The target is a DUF5678 domain-containing protein from Planctomycetia.

Target sequence: MSEYELNQQAAEQIRRDFKLGDQRFQNGQCVALLDGKVIAVKENMAEALKALRTVDSTPDRGMLVTVTAPAVDVIR

Starting antibody Fv, with VH and VL each numbered sequentially: VH: QVQLQQSGAELMKPGASVKISCKATGYTFTDYEMEWVKQRPGHGLEWIGEIIPAMGITHYNEKFKGKATFTADKSSNTAYMQLSSLTSEDSAVYYCARSNGDNNSVIGYWGQGTSVTVSS VL: DIKMTQSPSSMYASLGERVTITCKASQDVDNYVNWFQQKPGKSPKTLIYRSTKLIDGVPSRFSGSGSGQDYSLTISSLEYEDMGIYYCLQAQYSPVTFGSGTKLEIK

This is the structural model for those sequences.
Amino acid sequence: MSEYELNQQAAEQIRRDFKLGDQRFQNGQCVALLDGKVIAVKENMAEALKALRTVDSTPDRGMLVTVTAPAVDVIR
Amino acid sequence: QVQLQQSGAELMKPGASVKISCKATGYTFTDYEMEWVKQRPGHGLEWIGEIIPAMGITHYNEKFKGKATFTADKSSNTAYMQLSSLTSEDSAVYYCARSNGDNNSVIGYWGQGTSVTVSS
Amino acid sequence: DIKMTQSPSSMYASLGERVTITCKASQDVDNYVNWFQQKPGKSPKTLIYRSTKLIDGVPSRFSGSGSGQDYSLTISSLEYEDMGIYYCLQAQYSPVTFGSGTKLEIK
């Protein structure tokens, strides 16, 4: 399974459950993932990206996830 | 003025089930998680679990899986906890508690507690 | 489960004294620590969240500090109304876990 697929699975789990393994997340947090693992949890995407690049400066590695409840109603 | 109003004290027989309510006022019910906590003298405090009302997601402490069941009614802004197969070990004060308005905290505001007594 | 080792289990202190209560987590909980007070026969009252942030309406003599595994609650100048039992909890990892409490009495 590729790194991208591992990160994608972790991101989907976090958004679905607000949890990955034993680690709890709250609405509005920004999560940095590397190799399917949480490496940072920050208050905004800019800080999460900074943390990700501090751990690994490779431009295309890792994934950022916003923990947010999905929209349940769309009214037009 | 966040307020969490819990249902009244319960005297129960072993083997029965009880459902405790926690009515929320003073905030948007679906914006915050609701936590449930058990307190017994000599056993300290135990986290039972939580419900995210917006999504219906529940998380249980492993110790309470099969014992506690959480539901929420968004139309009445009320969270519920059902305890099944009651024993004397379930005699306790049970609290609901809301997370604080900051996304980085848990258990900011507490209900007044519901005493459950299981007699033989 | 993350163990929260709270100390001391009880203490006596004088009015106006600086009081410090500590909690040690069995692993790094990244400041997801709350402190709350409970008086006899009353529901708990949260004082501090996210290790250092004061709940609105809590007197400024209360403060929290720490990081990683080591956290503290400080009362800068003890008042009569501060008597009660103080607890910590961690909320970084499931299950949420609590310290065993510190009973604070004024002599």

All structures and binding outcomes here are computed predictions, and none has been measured experimentally.

In the starting design, VH I57->V/VH S99->T is predicted to favor binding, and this variant becomes the current lead. The starting Fv cannot be placed reliably on the target, whereas the variant can. VH V57 in CDR-H2 grazes target R16 and D17 at the end of a helix, and VH T99 in CDR-H3 rests against target Q26. The extra methyl of threonine may improve the fit at that loop, but the two contributions cannot be separated.

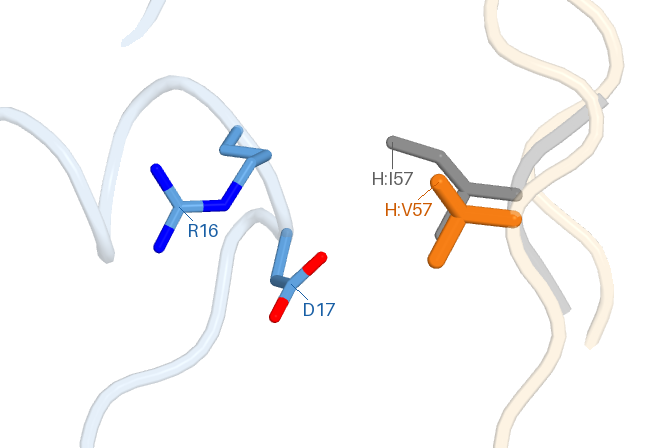
VH I57->V beside target R16 and D17, with the old side chain in gray, the new one in orange and target residues in blue. Dashes in these pictures mark polar contacts in a single prediction; the discussion ignores those that don't recur across predictions.

VH V57->I/VH N104->V is expected to weaken binding and is not kept. VH V57 and N104 make only glancing contacts in the current lead, the latter with target Q29, yet the variant has no dependable binding mode. Either the restored isoleucine or a branched, nonpolar residue in CDR-H3 could be responsible.

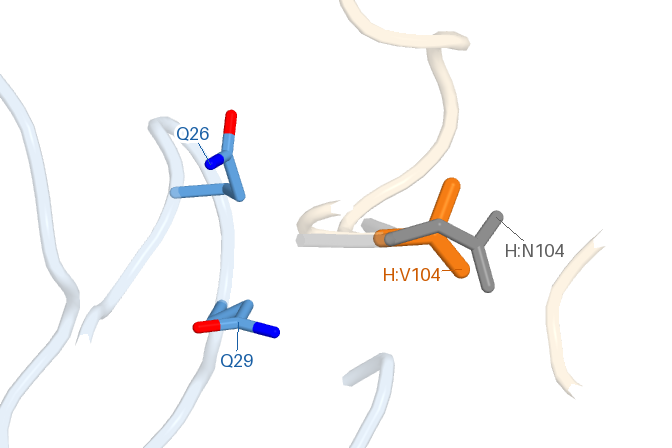
VH N104->V with target Q26 and Q29.

Against the current lead, the VH E33->F/VH N103->L/VL A91->G/VL S94->D variant loses on predicted affinity and is set aside. Its position on the target is uncertain. In the current lead, VH E33 forms a salt bridge with target R24, VH N103 hydrogen-bonds to the backbone of target Q29 and E43, and VL A91 and S94 use their backbones to engage target R24 and D22, respectively. Phenylalanine and leucine cannot make the polar side-chain bonds of the two VH residues, a plausible cost, although no mutation is tested alone.

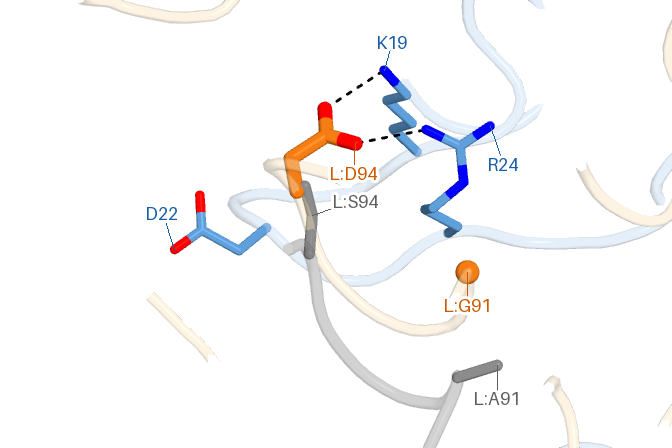
VL S94->D and VL A91->G with target K19, D22 and R24.

Bearing VL Q92->L, the binder is predicted to bind more strongly, and the mutation is carried forward. Like the glutamine, this CDR-L3 leucine lies against target Q23 and shares a main-chain hydrogen bond with target R24, so a nonpolar side chain may simply pack better here. Elsewhere, VH E33 trades its salt bridge with target R24 for a hydrogen bond to the backbone of target N27, and VL Y32 loses its bond to target Q29. Neither lost interaction appears essential.

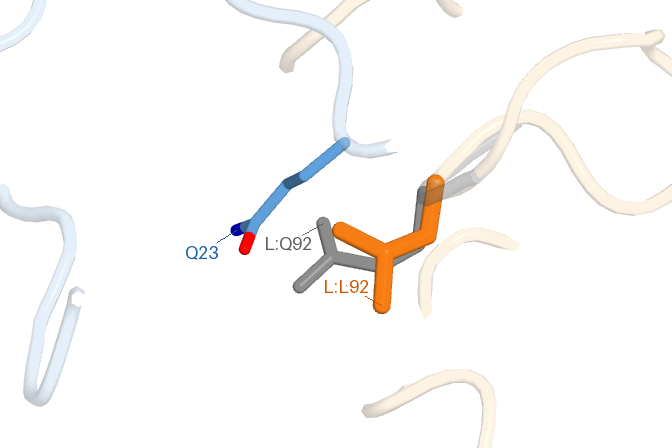
VL Q92->L beside target Q23.

VH A54->E/VL S94->D strongly disfavors binding in the prediction, so the current lead stands. Beforehand, VH A54 just reaches target A69, while VL S94 sits against target R24 and pairs with the backbone of target D22. With the two added acids, no reliable complex emerges. The original contacts do not explain why, nor which mutation matters.

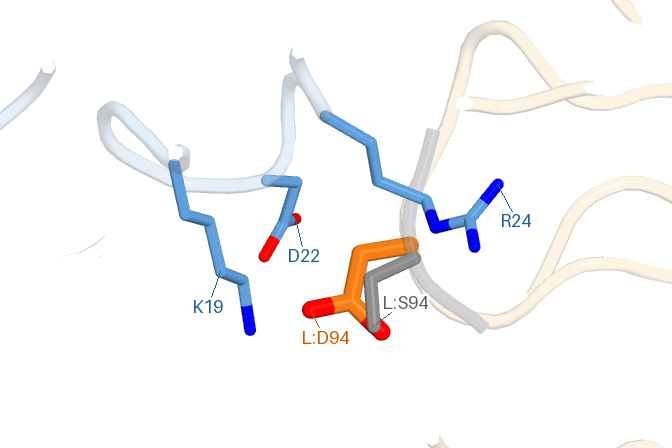
VL S94->D with target K19, D22 and R24, the variant being superimposed on the pose of the earlier design.

VH E33->Q/VH A54->E/VH M55->K/VL A91->G is expected to strengthen binding, and all four mutations enter the current lead. VH Q33 keeps the packing against target F18 and Q26, while its hydrogen bond moves from the backbone of target N27 to that of F25. VH E54 meets target A69 more fully than the alanine does. VH K55 retains methionine's contacts with target R16 and F18, gives up those with A69 and P70, and bonds to the backbone of target R15. Lysine suits such a site, since its aliphatic stem can cover an aromatic ring while its amine reaches a carbonyl at the helix end. VL G91 preserves the backbone bond to target R24. The gain belongs to the set, but it shows that VH E54 and VL G91, both seen in rejected variants, are acceptable in this context.

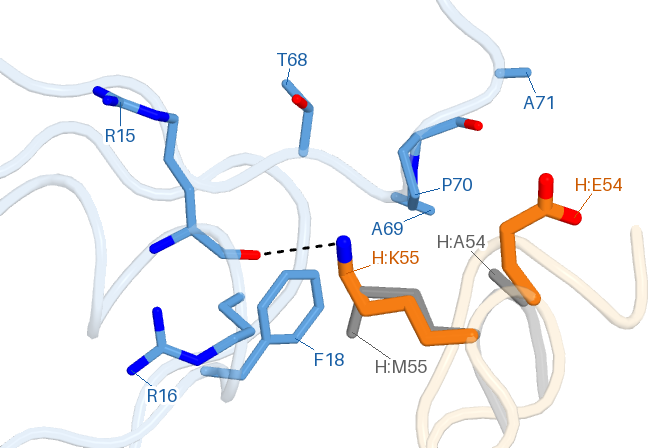
VH M55->K and VH A54->E with target R15, R16, F18, T68, A69, P70 and A71.

The VH S105->N/VL S94->D variant wins on predicted affinity and replaces the current lead. VL D94 keeps the serine's contacts with target D22 and R24 and adds packing and a salt bridge with target K19. VH N105 keeps a backbone bond to target Q26 but loses the serine's packing there and its bond to target R24. The new charge pair is an appealing explanation, though it is not isolated. VL D94 also occurs in two rejected variants, so its effect probably depends on the accompanying residues.

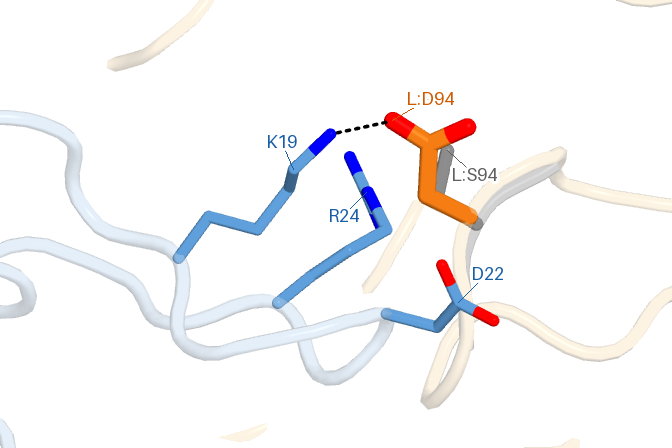
VL S94->D with target K19, D22 and R24.

With VH K55->V/VH N105->Q, the binder is modelled to bind less strongly, and neither mutation is retained. VH V55 still touches target A69 but loses the lysine's contact with target F18 and its bond to the R15 backbone. The backbone bond from VH D31 to target N27 also disappears. VH Q105, by contrast, gains hydrogen bonds to target R24 and Q29 and packs against F25 and Q26. Those gains may be outweighed by a valine too short to reach across its site.

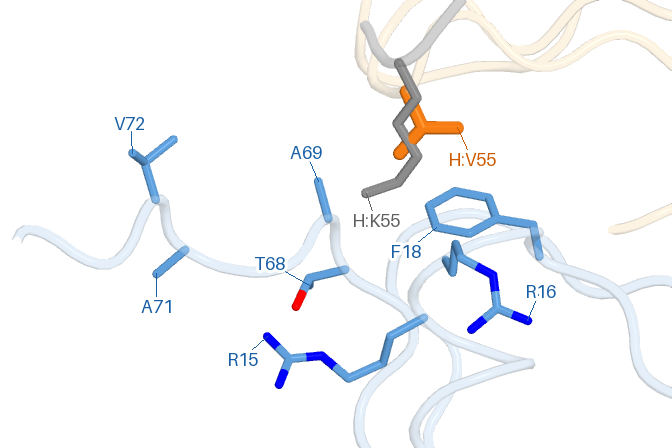
VH K55->V with target R15, R16, F18, T68, A69, A71 and V72.

VH D31->N/VL Y93->G is predicted to disfavor binding markedly and is discarded. In the current lead, the backbone of VH D31 bonds to target N27, and VL Y93 lies over target D22 and Q23. The variant cannot be positioned with confidence. Asparagine could in principle keep a backbone bond, whereas glycine removes the ring and loosens CDR-L3, making the tyrosine the likelier, though unproven, source of the loss.

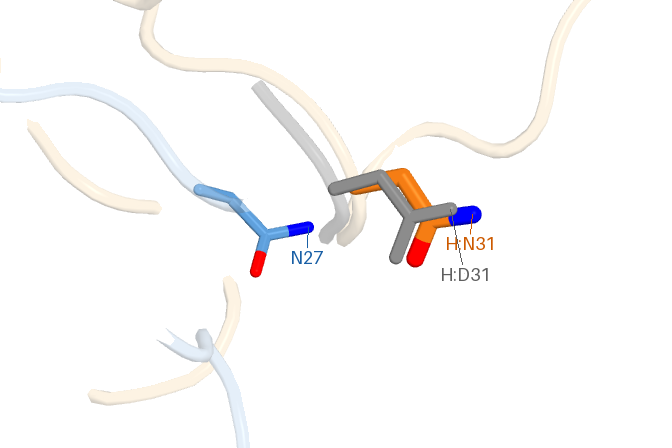
VH D31->N beside target N27, the variant being superimposed on the pose of the earlier design.

VH V106->A/VL I55->M is expected to improve binding, and this variant becomes the current lead. VH V106 only brushes target R24 and Q26, and the alanine makes no persistent contact. VL position 55, in CDR-L2, makes none before or after. Direct contacts therefore do not explain the gain. An indirect effect on CDR-H3 is possible, since neighboring VH N105 now hydrogen-bonds to target R24 and Q29.

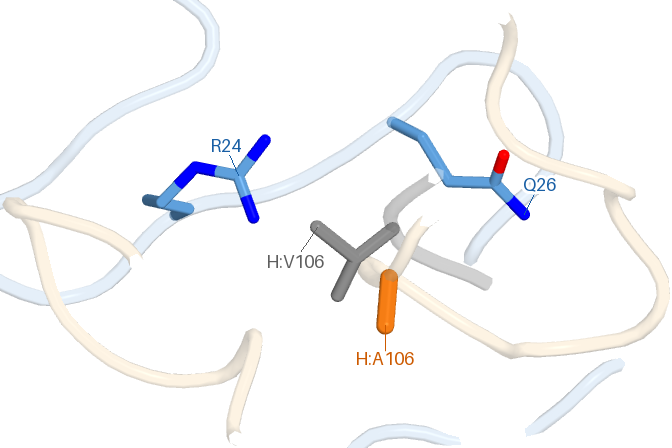
VH V106->A with target R24 and Q26.

Compared with the current lead, the VH N105->S variant has lower predicted affinity and is dropped. The asparagine bonds to target R24 through its own backbone, and its side chain bridges the R24 backbone and target Q29. Serine retains only a faint contact with R24. This single mutation supports asparagine here, probably because the shorter hydroxyl side chain cannot span both partners.

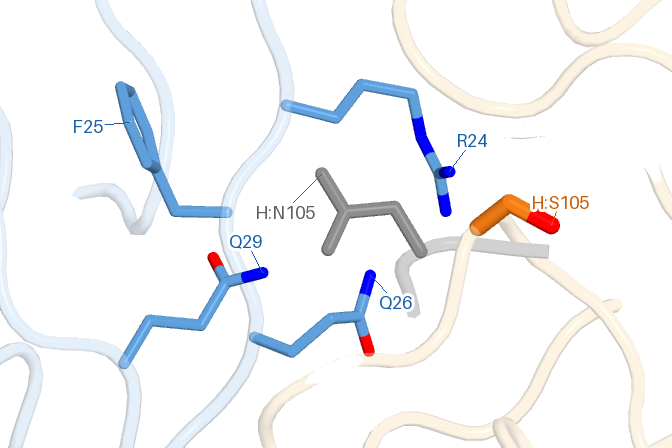
VH N105->S with target R24, F25, Q26 and Q29.

Carrying VH N105->S/VL G91->V, the binder is predicted to bind far less strongly, and the current lead is unchanged. VH S105 bonds to target Q29 but loses the asparagine's bonds to R24, while VL V91 keeps its backbone bond to that arginine. New backbone bonds from VH G101 and A106 to target Q26, and from VH D102 to target N27, do not compensate. The loss exceeds that of the serine alone, suggesting that a side chain at VL position 91 crowds the R24 site.

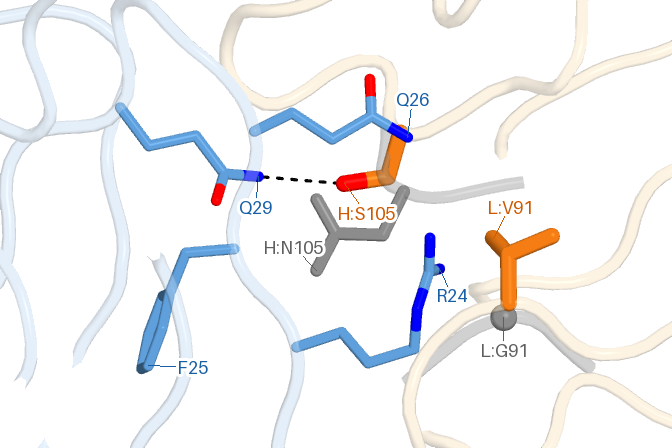
VH N105->S and VL G91->V with target R24, F25, Q26 and Q29.

VL V96->E disfavors binding in the model and is not adopted. The glutamate keeps the valine's packing against target R24 and adds a salt bridge to it, and VH N105 also packs against the arginine. However, VH E35 and E50 already pair with R24 in the current lead. Burying another carboxylate nearby may cost more in desolvation and repulsion than the salt bridge returns.

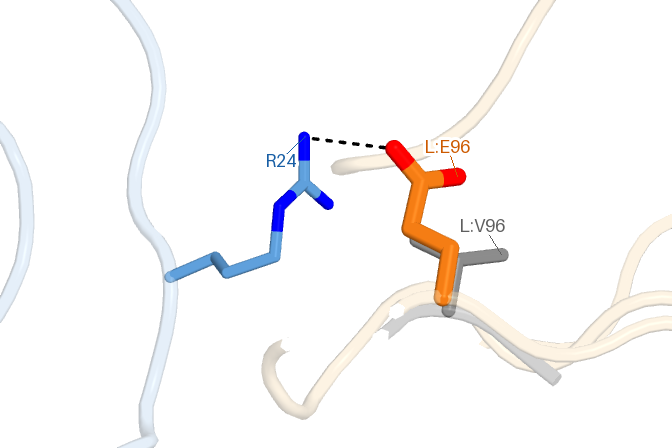
VL V96->E beside target R24.

VH G101->H/VL Y93->H is expected to reduce binding and is not carried forward. VH G101 is in marginal contact with target Q26, and the histidine there finds no stable partner. VL H93 only skims target D22, Q23 and R24, whereas the tyrosine packs against D22 and Q23. The smaller ring may cover this loop less well, although losing a flexible glycine from CDR-H3 could also contribute.

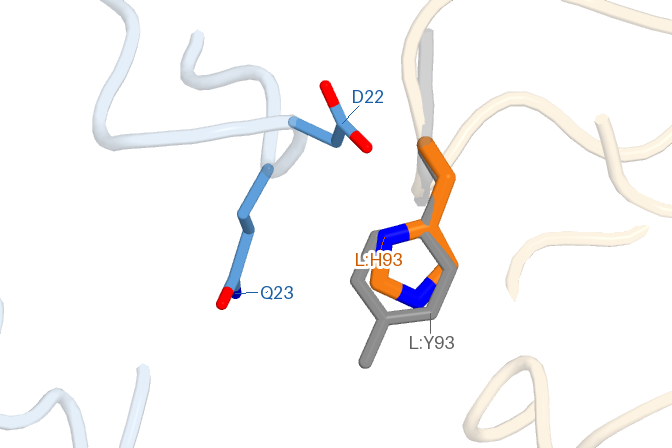
VL Y93->H with target D22 and Q23.

The VH I52->T/VL Y32->F variant falls far behind the current lead on predicted affinity and is rejected. VH I52 packs against target F18, which threonine scarcely reaches, and VH K55 loses its contact with that ring too. VL F32 packs more closely against target V41 than the tyrosine does but no longer grazes Q29. VH N103 loses its bond to target Q29 and gains one to the E43 backbone. Poorer hydrophobic cover of F18 is a reasonable explanation, though the missing tyrosine hydroxyl may matter as well.

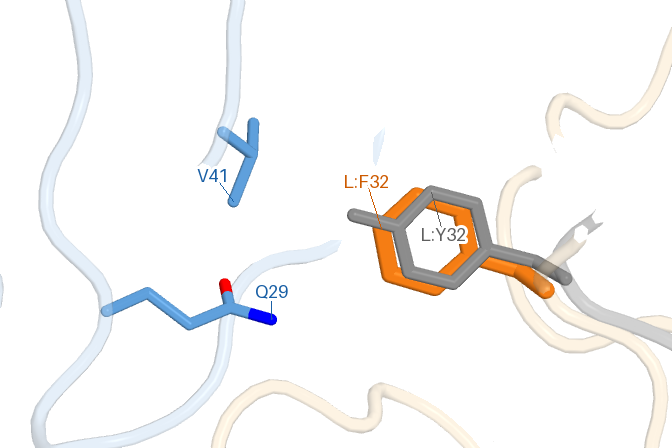
VL Y32->F with target Q29 and V41.

With VH N105->S/VL G91->A, the binder is computed to bind much less strongly, so the current lead is retained. VH S105 keeps the backbone bond to target R24 and packs against Q26, but lacks the asparagine's side-chain bonds. VL A91 bonds to R24 as the glycine does. The loss again exceeds that of the serine alone. The contacts do not show why, but at least alongside VH S105, even a methyl group at VL position 91 seems unwelcome.

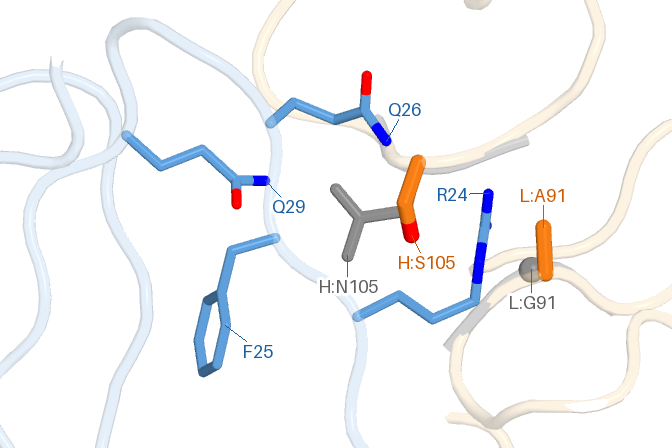
VH N105->S and VL G91->A with target R24, F25, Q26 and Q29.

The best design overall is the lead established by VH V106->A/VL I55->M. It also carries VH E33->Q, A54->E, M55->K, I57->V, S99->T and S105->N, together with VL A91->G, Q92->L and S94->D. Its predicted binding is far better than that of the starting Fv, and its interface is modelled with confidence.

Final sequence: VH: QVQLQQSGAELMKPGASVKISCKATGYTFTDYQMEWVKQRPGHGLEWIGEIIPEKGVTHYNEKFKGKATFTADKSSNTAYMQLSSLTSEDSAVYYCARTNGDNNNAIGYWGQGTSVTVSS VL: DIKMTQSPSSMYASLGERVTITCKASQDVDNYVNWFQQKPGKSPKTLIYRSTKLMDGVPSRFSGSGSGQDYSLTISSLEYEDMGIYYCLQGLYDPVTFGSGTKLEIK

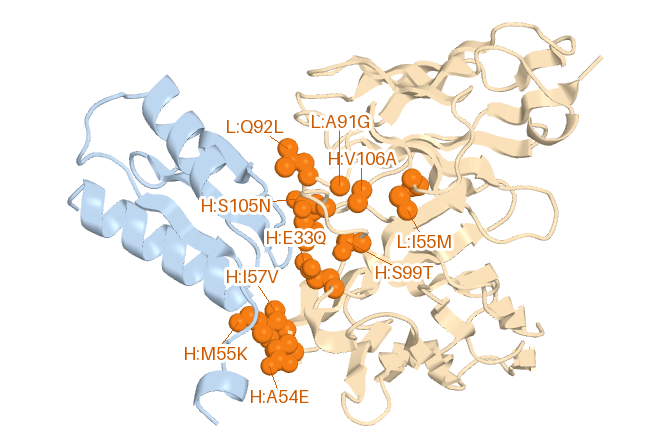
The final complex, with the target in pale blue, the binder in pale orange and side chains that differ from the start as orange spheres.

The predictions favor a binder that wraps the target loop from F18 to N27 and surrounds R24. That arginine is held by the acids VH E35 and E50, nonpolar VL V96, and the backbones of VL G91, VL L92 and VH N105. Along the same loop, they favor leucine at VL 92 and tyrosine at VL 93 over target D22 and Q23, and aspartate at VL 94 facing target K19. Target F18 is best covered by VH I52, Q33 and the long side chain of K55, which also reaches the R15 backbone. Small polar side chains complete the interface, with VH T99 bonding to target Q26 and VH N103 and N105 to Q29.

The predictions argue against a further acid at VL 96 and serine at VH 105. Less directly, because these mutations occur only in combinations, they disfavor a side chain at VL 91 and smaller residues at VH 52, VH 55 or VL 93. An added hydrogen bond or salt bridge does not by itself ensure better predicted binding.